# Shaping an antibody against an archaeal response regulator

Our target is a response regulator from a Nitrososphaerota archaeon, possibly just one domain: MEENGSLKTMIVDDEEDNLSLYKDYLSSKGHQVTSSLTANNIMDEYENTHPDITIIDYKLPGKDGIDAAIELLTKYPSAPILFVTAYDNLNKEILRNHIFENKHIDILLKPVKLIKIETCMFNLVYKDKDSIIPHLRN

Our starting antibody Fv: VH: QVQLVESGGGLIQPGGSLRLSCAVSGFTLSRYLMTWVRQAPGKGLEWVSVIPPGVDPSYADSVVGRFTISRDNSKNTLYLQMNSLRAEDTAVYYCASPDFLSSTRFVLDYWGQGTLVTVSS VL: DIQMTQSPSTLSASVGDRVTITCRASQSIDNDLAWYQQKPGKAPKLLIYDASTLQSGVPSRFSGSGSGTEFTLTISSLQPDDFATYYCQQYYRRERTTFGQGTKVDIK

The predicted pose of the binder on its target:
């Protein structure tokens, strides 16, 4: 098994069981993980921790995942963002909003294999959007 | 104390092959993006190739199909295999990397001293 | 690829002069730009990243500005150690970075 890199990872999901699962797996792979149950302070948390990638659920109490991503991308257009969500129409909402054009964004629909999450993290951080294989966006 | 040391340069005829090595100390090279940059005599810097963690490497159009970047994690060493060499490949070749403690994963903080490759006909 | 064009190609200046070097990108690169200094026979040294952030250990007389397609490196009061060649680099294309052709700063 080839050794992979280490990423500073911020995870936002309102279900504590999901956070624990993602954090345990990604930490076991050598990633530095911070987590939050809400996106309400997303910009402050982003600026304090400087993550390489943000993993976020769409359906959150208070500020939802799309509003959080828009806030981040408005100030940090190159920020990698991975949506991991049960909401199966999120791709249509993202495609309608011009702020997401030419950005390092991908969507994974729950339930998702943990190895798939890590593969998408590396692609979003290190590949140009043009180089991302289309099936990884689905 | 990060150190990058290139070796393997030399004089070669057109069409020949060379393998450059970059010995890395002070960090684990497999965890970070590694880059080859070259500089022809009296000319500017030209990116050659990059190998990021967890994704396939990329190459400049001028070298794609002829050069292969790779690494040996057990030796903490980066390689550039150069085949079908041409006169325009004559340059000093540098390996370079970002600072492994920085959030700037794409700028090149650490550079080796360079190794000269001369392709003469 | 994103073409990076520096101006001027060479300039002559005296110690104490204010020096400005320009780098233009063929398309918007947001602020994904770095500046490097290179002296003869040496590897490049990082000065500025993210267009305007000074690398640790770099003197405050160096500053960078700009976003989108036009960027400047300024040396507020040129010192003897600053005679060198300067390069900009875009990393907006993470897999296909490119450098400007360089600007040589010579002693007048």
């Amino acid at each position: 098994m080839e050794e992979n890199g280490s990423l500073k990872t911020m995870i936002v999901d309102d279900e504590e069981d999901n956070l624990s699962l993602y954090k345990d797996y990604l930490s076991s792979k050598g990633h530095q993980v911070t987590s939050s149950l809400t996106a309400n302070n997303i910009m402050d948390e982003y600026e304090n921790t400087h993550p390489d990638i943000t993993i976020i659920d769409y359906k959150l109490p208070g500020k939802d995942g799309i509003d959080a991503a828009i806030e981040l991308l408005t100030k940090y257009p190159s920020a990698p963002i991975l949506f991991v969500t049960a909401y199966d129409n999120l791709n249509k909402e993202i495609l309608r909003n011009h702020i997401f054009e030419n950005k390092h964004i991908d969507i994974l629909l729950k339930p998702v294999k943990l190895i798939k999450i890590e593969t998408c993290m590396f692609n979003l951080v290190y590949k140009d959007k043009d180089s991302i294989i289309p099936h990884l966006r689905n | 104390q990060v150190q990058l040391v290139e070796s393997g340069g030399g004089l070669i005829q057109p069409g020949g092959s060379l393998r450059l090595s970059c010995a890395v100390s002070g960090f684990t090279l497999s965890r970070y993006l590694m880059t080859w940059v070259r500089q022809a005599p009296g000319k500017g810097l030209e990116w050659v190739s990059v190998i990021p963690p967890g994704v396939d490497p990329s190459y400049a159009d001028s070298v794609v199909g002829r050069f292969t970047i790779s690494r040996d994690n057990s030796k903490n060493t980066l390689y550039l295999q150069m085949n079908s060499l041409r006169a325009e490949d004559t340059a000093v070749y540098y390996c370079a990397s970002p600072d492994f403690l920085s959030s700037t994963r794409f700028v090149l903080d650490y550079w080796g001293q360079g190794t000269l490759v001369t392709v003469s006909s | 690829d994103i073409q990076m064009t520096q101006s001027p190609s060479t300039l002559s200046a005296s110690v104490g002069d204010r020096v400005t070097i320009t780098c233009r990108a063929s398309q918007s690169i947001d602020n994904d730009l770095a500046w490097y200094q290179q002296k003869p026979g040496k590897a490049p040294k990082l000065l500025i990243y993210d267009a305007s952030t000074l690398q640790s250990g770099v003197p405050s007389r160096f500053s960078g500005s700009g976003s989108g397609t036009e960027f400047t490196l300024t040396i507020s009061s040129l010192q003897p150690d600053d005679f060198a060649t300067y390069y900009c680099q875009q990393y907006y294309r993470r897999e296909r970075t490119t450098f400007g052709q360089g600007t040589k700063v010579d002693i007048k």

H: and L: mark the antibody's heavy and light chains, each numbered sequentially; unprefixed residues are the target's. The site joins the target's N-terminal loop to the helix carrying Phe122 and Tyr126 and the loop just beyond. Every structure and binding effect here is computed, not measured. We compare each design with the best so far, the incumbent.

## 1. H:Pro53 to Glu, H:Ser103 to Pro, L:Thr97 to Gln

H:Pro53, in CDR-H2, rests against Gly5 and Tyr126. H:Ser103, in CDR-H3, grazes Lys8, His50 and Asp52, while L:Thr97, in CDR-L3, makes no lasting contact. If these replacements are introduced, predicted binding improves greatly, and we keep them all.

H:Glu53 hydrogen-bonds to Ser6 and lies against Phe122, H:Pro103 meets His50, and L:Gln97 stays clear. Nearby, H:Phe100 reaches Asn4 and the H:Ser102 backbone bonds to Lys8. We cannot yet divide the credit.

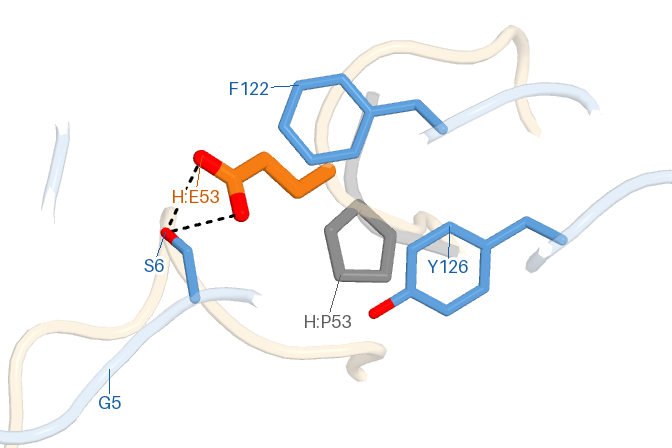
H:Pro53 to Glu beside Gly5, Ser6, Phe122 and Tyr126, with the old side chain gray, the new orange and the target blue. Only one of the repeated predictions is pictured each time, with dashes for its possible hydrogen bonds; the text counts only contacts that most of the models share.

## 2. H:Glu53 to Pro, H:Pro103 to Arg, L:Asp32 to Glu

H:Glu53 holds Ser6 and Phe122, H:Pro103 touches His50, and L:Asp32, in CDR-L1, brushes Ser78. As long as these replacements are included, the binder is expected to underperform the incumbent.

H:Arg103 bonds to His50 and L:Glu32 to Ser78, but the Ser6 bond disappears, along with the new Asn4 and Lys8 contacts. Those losses may outweigh the gains.

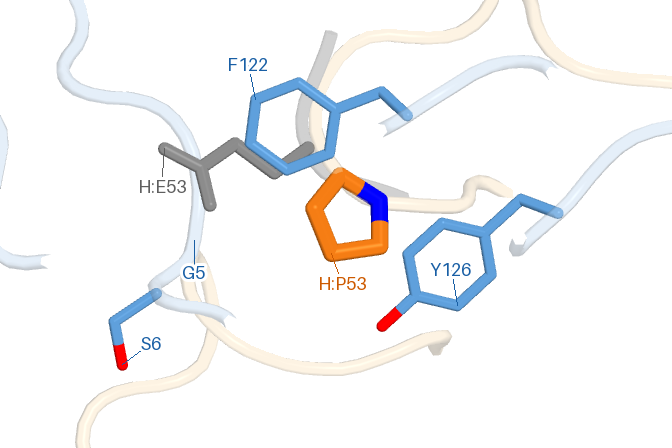
H:Glu53 to Pro, with Gly5, Ser6, Phe122 and Tyr126.

## 3. H:Ser102 to Asp

This CDR-H3 serine bonds to Lys8 through its backbone. The binder bearing Asp is predicted to engage the target far less tightly than the incumbent.

No reliable pose emerges. Lys8 might seem to invite an acid, but Asp52 is also nearby and could repel it.

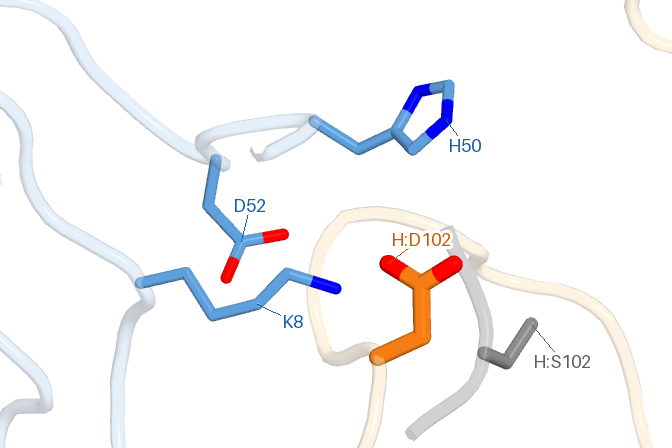
H:Ser102 to Asp, laid onto the earlier pose, with Lys8, His50 and Asp52.

## 4. H:Val55 to Tyr

In CDR-H2, H:Val55 nestles against Phe122, Asn123, Tyr126 and Lys127. Modelling Tyr here suggests poorer binding.

The ring keeps those neighbours and hydrogen-bonds to Asn123, and the light chain reaches Lys129. However, H:Glu53 loses Ser6, and contacts with Asn4 and Gly5 go too. The extra bulk probably tilts the antibody away from the N-terminal loop.

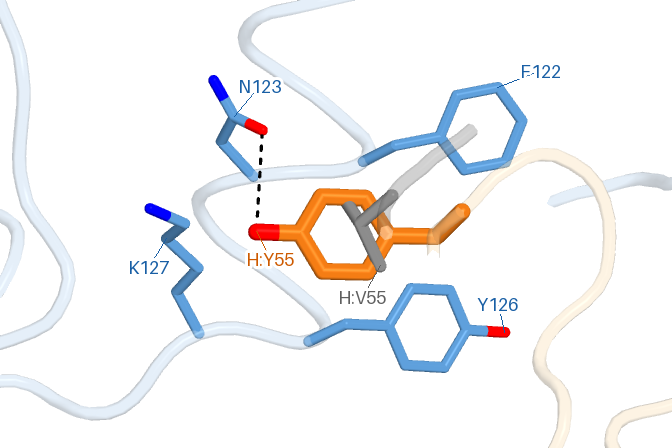
H:Val55 to Tyr, with Phe122, Asn123, Tyr126 and Lys127.

## 5. H:Pro52 to Tyr

This CDR-H2 proline sits against Tyr126. For the Tyr variant, predicted binding deteriorates sharply.

We get no trustworthy pose to inspect. A large ring plausibly overfills the space beside Tyr126, and removing proline may also reshape the loop.

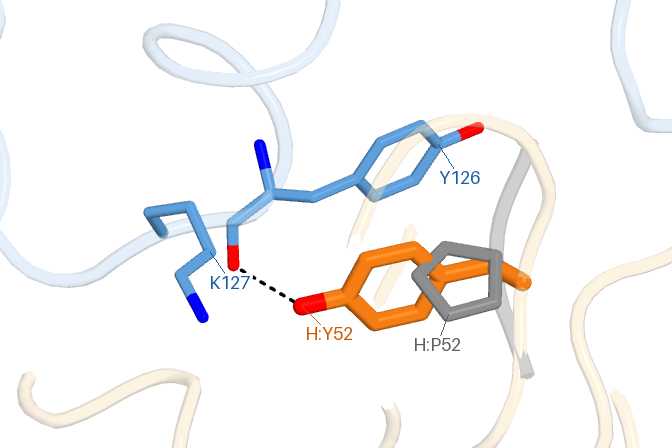
H:Pro52 to Tyr, with Tyr126 and Lys127.

## 6. H:Tyr32 to Phe

H:Tyr32, in CDR-H1, leans on Gly5. Where its hydroxyl is removed to give Phe, computed affinity is roughly preserved, and the incumbent stays.

H:Phe32 has no persistent contact, while H:Arg31 picks up Ser6. The hydroxyl appears dispensable.

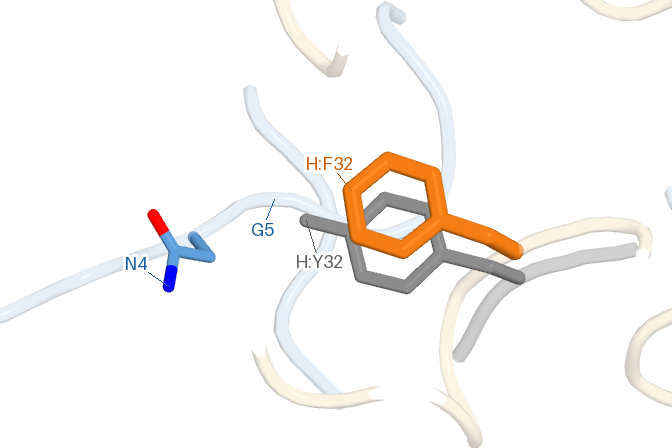
H:Tyr32 to Phe, with Asn4 and Gly5.

## 7. H:Ser102 to Tyr

We return to the serine whose backbone holds Lys8. If Tyr is introduced, binding is predicted to stay about the same, so we keep serine.

The ring only skims Asn4 and Lys8. H:Phe100 loses Asn4 as L:Tyr92 gains Lys129. Since bulk is tolerated, aspartate's problem was more likely charge.

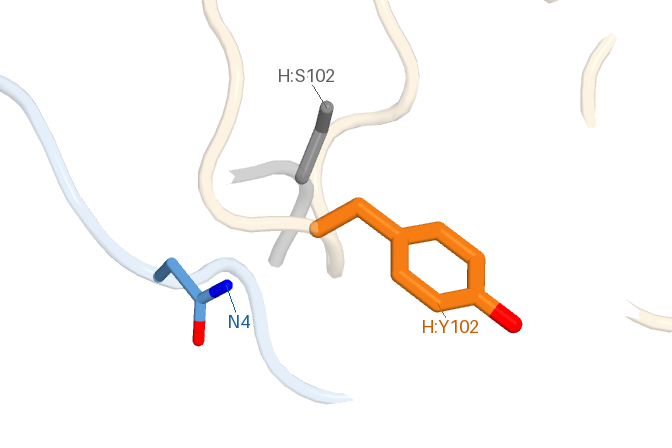
H:Ser102 to Tyr, with Asn4.

## 8. H:Glu53 to Pro

Now we change only the glutamate that touches Ser6 and Phe122. As long as Pro is included, the binder is expected to fall far behind the incumbent.

Proline contacts Gly5, Phe122 and Tyr126, but its side chain cannot hydrogen-bond. CDR-H3 also lets go of Asn4, Lys8 and His50. So glutamate matters in its own right, perhaps by steadying the N-terminal loop through Ser6.

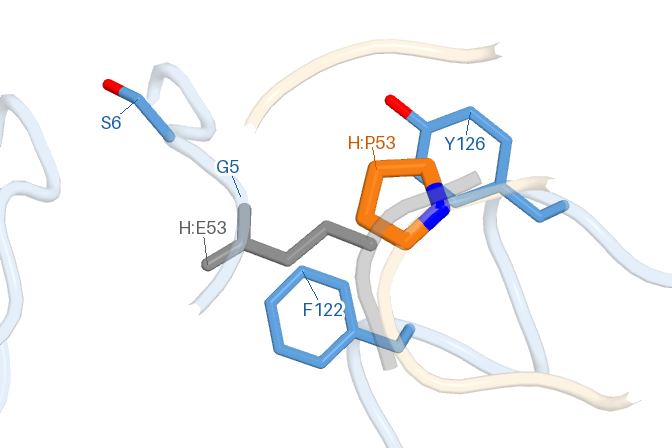
H:Glu53 to Pro, with Gly5, Ser6, Phe122 and Tyr126.

## 9. H:Leu33 to Ile

This CDR-H1 leucine lies against Tyr126. The binder bearing Ile is predicted to engage the target more tightly, and becomes our incumbent.

Isoleucine keeps Tyr126. H:Arg31 gains Ser6 and L:Tyr92 gains Lys129, while H:Arg105 loses Lys8's neighbour, Leu7. Branching closer to the backbone may improve the fit, though the contacts alone don't settle it.

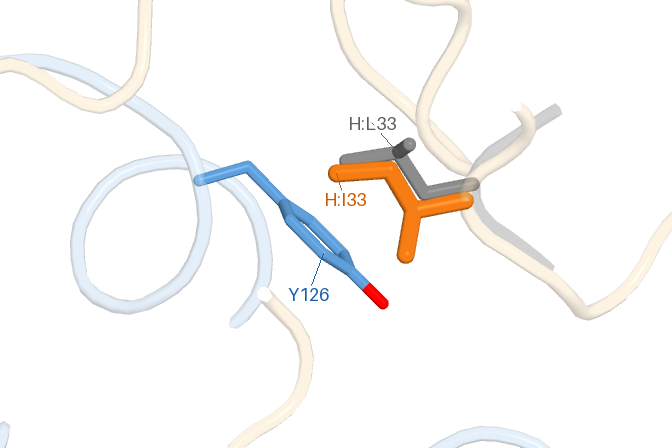
H:Leu33 to Ile, with Tyr126.

## 10. H:Phe27 to Trp, H:Gly54 to Ala, L:Glu95 to Asp

H:Phe27, in CDR-H1, has no stable contact, and H:Gly54, in CDR-H2, grazes Phe122. L:Glu95, in CDR-L3, lies along Lys127 and bonds to the Asp128 backbone despite their like charges. Modelling these replacements together suggests much poorer binding.

No dependable pose results. Alanine could strain a glycine turn, or the shorter aspartate could miss its bond, but we cannot single out either.

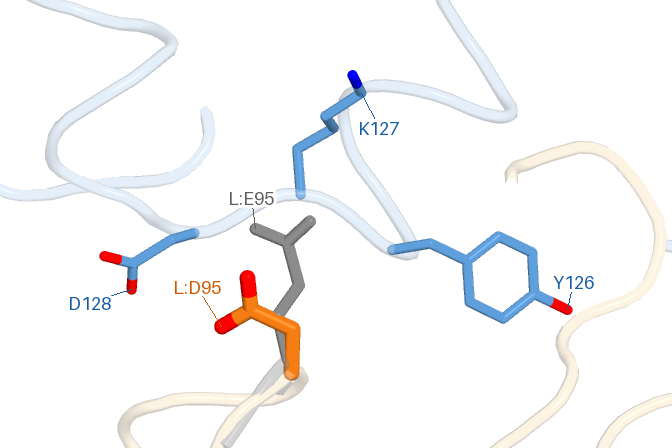
L:Glu95 to Asp, with Tyr126, Lys127 and Asp128.

## 11. H:Glu53 to Pro, H:Thr104 to Asn, L:Asp32 to Glu

H:Glu53 holds Ser6 and Phe122, close to the like-charged Glu118. H:Thr104, in CDR-H3, has no regular partner, and L:Asp32 bonds to Ser78. For this variant, predicted binding deteriorates greatly.

H:Asn104 finds no partner either, and L:Glu32 keeps Ser78. The Ser6 bond goes, and H:Phe100 loses Asn4, Gly5 and Lys8. Given design 8, proline is our likeliest explanation.

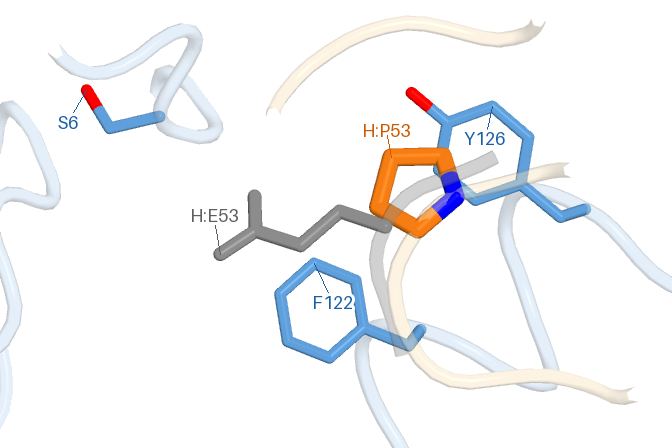
H:Glu53 to Pro, with Ser6, Phe122 and Tyr126.

## 12. L:Arg94 to Asn

This CDR-L3 arginine hydrogen-bonds to His104 and to the backbones of Ser78, Leu124 and Val125. It also touches Tyr126, and its own backbone bonds to Asp128. Where Asn is substituted, computed affinity drops steeply.

The pose becomes uncertain. Arginine's long reach and hydrogen-bond donors suit backbone carbonyls at a helix end, and asparagine is probably too short to substitute.

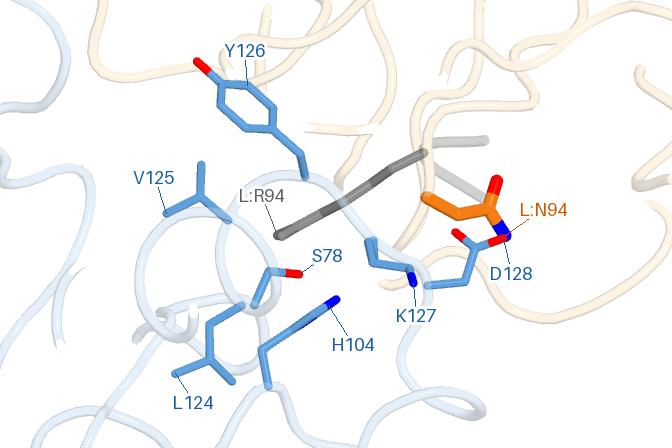
L:Arg94 to Asn, laid onto the earlier pose, with Ser78, His104 and Leu124 through Asp128.

## 13. H:Phe27 to Lys

H:Phe27 makes no sustained contact in the incumbent. If Lys is introduced, binding is expected to stay about the same, and we retain Phe.

Lysine merely brushes Asn4, forming no salt bridge with the acidic N-terminus, while H:Phe100 loses Glu3. This position seems peripheral.

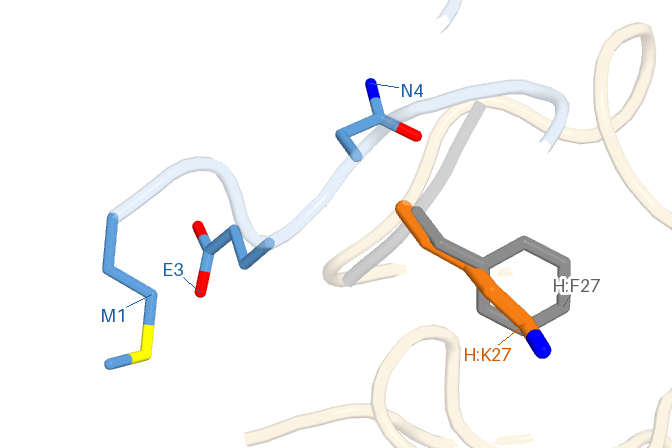
H:Phe27 to Lys, with Met1, Glu3 and Asn4.

## 14. H:Tyr32 to Asn

H:Tyr32 now only skims Glu3 and Gly5. As long as Asn is included, the binder is predicted to outbind the incumbent, so we carry it forward.

Asparagine has no lasting contact itself, but H:Phe100 gains Leu7. Since Phe at position 32 made little difference, removing the ring may be what helps, leaving H:Phe100 room to settle.

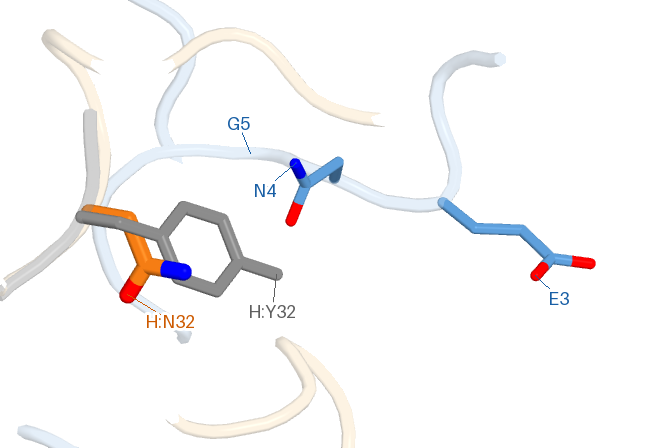
H:Tyr32 to Asn, with Glu3, Asn4 and Gly5.

## 15. H:Ser102 to Pro

H:Ser102 still makes its backbone bond to Lys8. The binder bearing Pro is predicted to engage the target less tightly than the incumbent.

That bond survives, H:Leu101 gains Lys8 and Gln32, and H:Arg105 bonds to Ser6. But H:Phe100 loses Gly5 and Leu7, and H:Arg31 loses Gly5. Proline's rigidity may shift CDR-H3 into a less favorable fit.

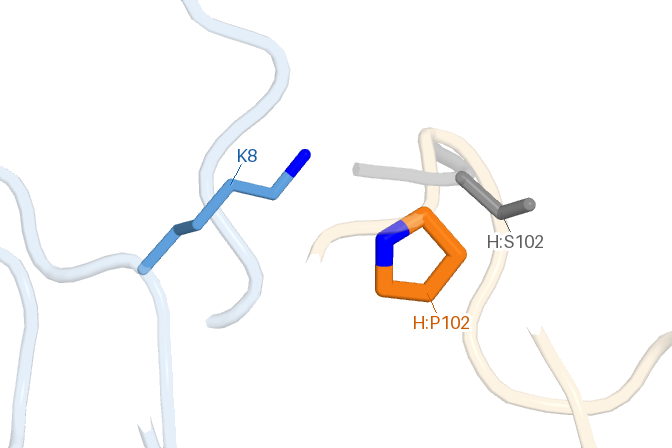
H:Ser102 to Pro, with Lys8.

## What this target wants

Our best is design 14, with a confidently modelled interface and far better predicted binding than the start. It carries H:Asn32, H:Ile33, H:Glu53, H:Pro103 and L:Gln97: VH: QVQLVESGGGLIQPGGSLRLSCAVSGFTLSRNIMTWVRQAPGKGLEWVSVIPEGVDPSYADSVVGRFTISRDNSKNTLYLQMNSLRAEDTAVYYCASPDFLSPTRFVLDYWGQGTLVTVSS VL: DIQMTQSPSTLSASVGDRVTITCRASQSIDNDLAWYQQKPGKAPKLLIYDASTLQSGVPSRFSGSGSGTEFTLTISSLQPDDFATYYCQQYYRRERQTFGQGTKVDIK

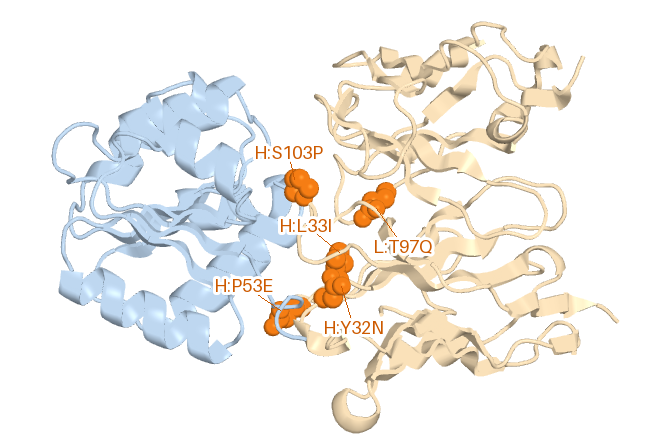
The final complex, target pale blue and binder pale orange, with side chains that differ from the start as orange spheres.

The predictions favor compact hydrophobic side chains around Tyr126: H:Ile33, H:Pro52 and H:Val55. They favor the long hydrogen-bond donor L:Arg94 at the helix end, and the acceptor H:Glu53 facing Ser6. Along the N-terminal loop, they favor H:Phe100 spread against the target, small, polar H:Asn32, and an uncharged residue other than proline at H:102. H:Pro103 and L:Gln97 come along without individual evidence of benefit.

They argue against tyrosine at H:52 or H:55, proline at H:53, aspartate at H:102, and shortening L:Arg94 to Asn. Above all, they favor holding both the helix and the N-terminal loop, since a new bond elsewhere may not repay a looser grip on that loop.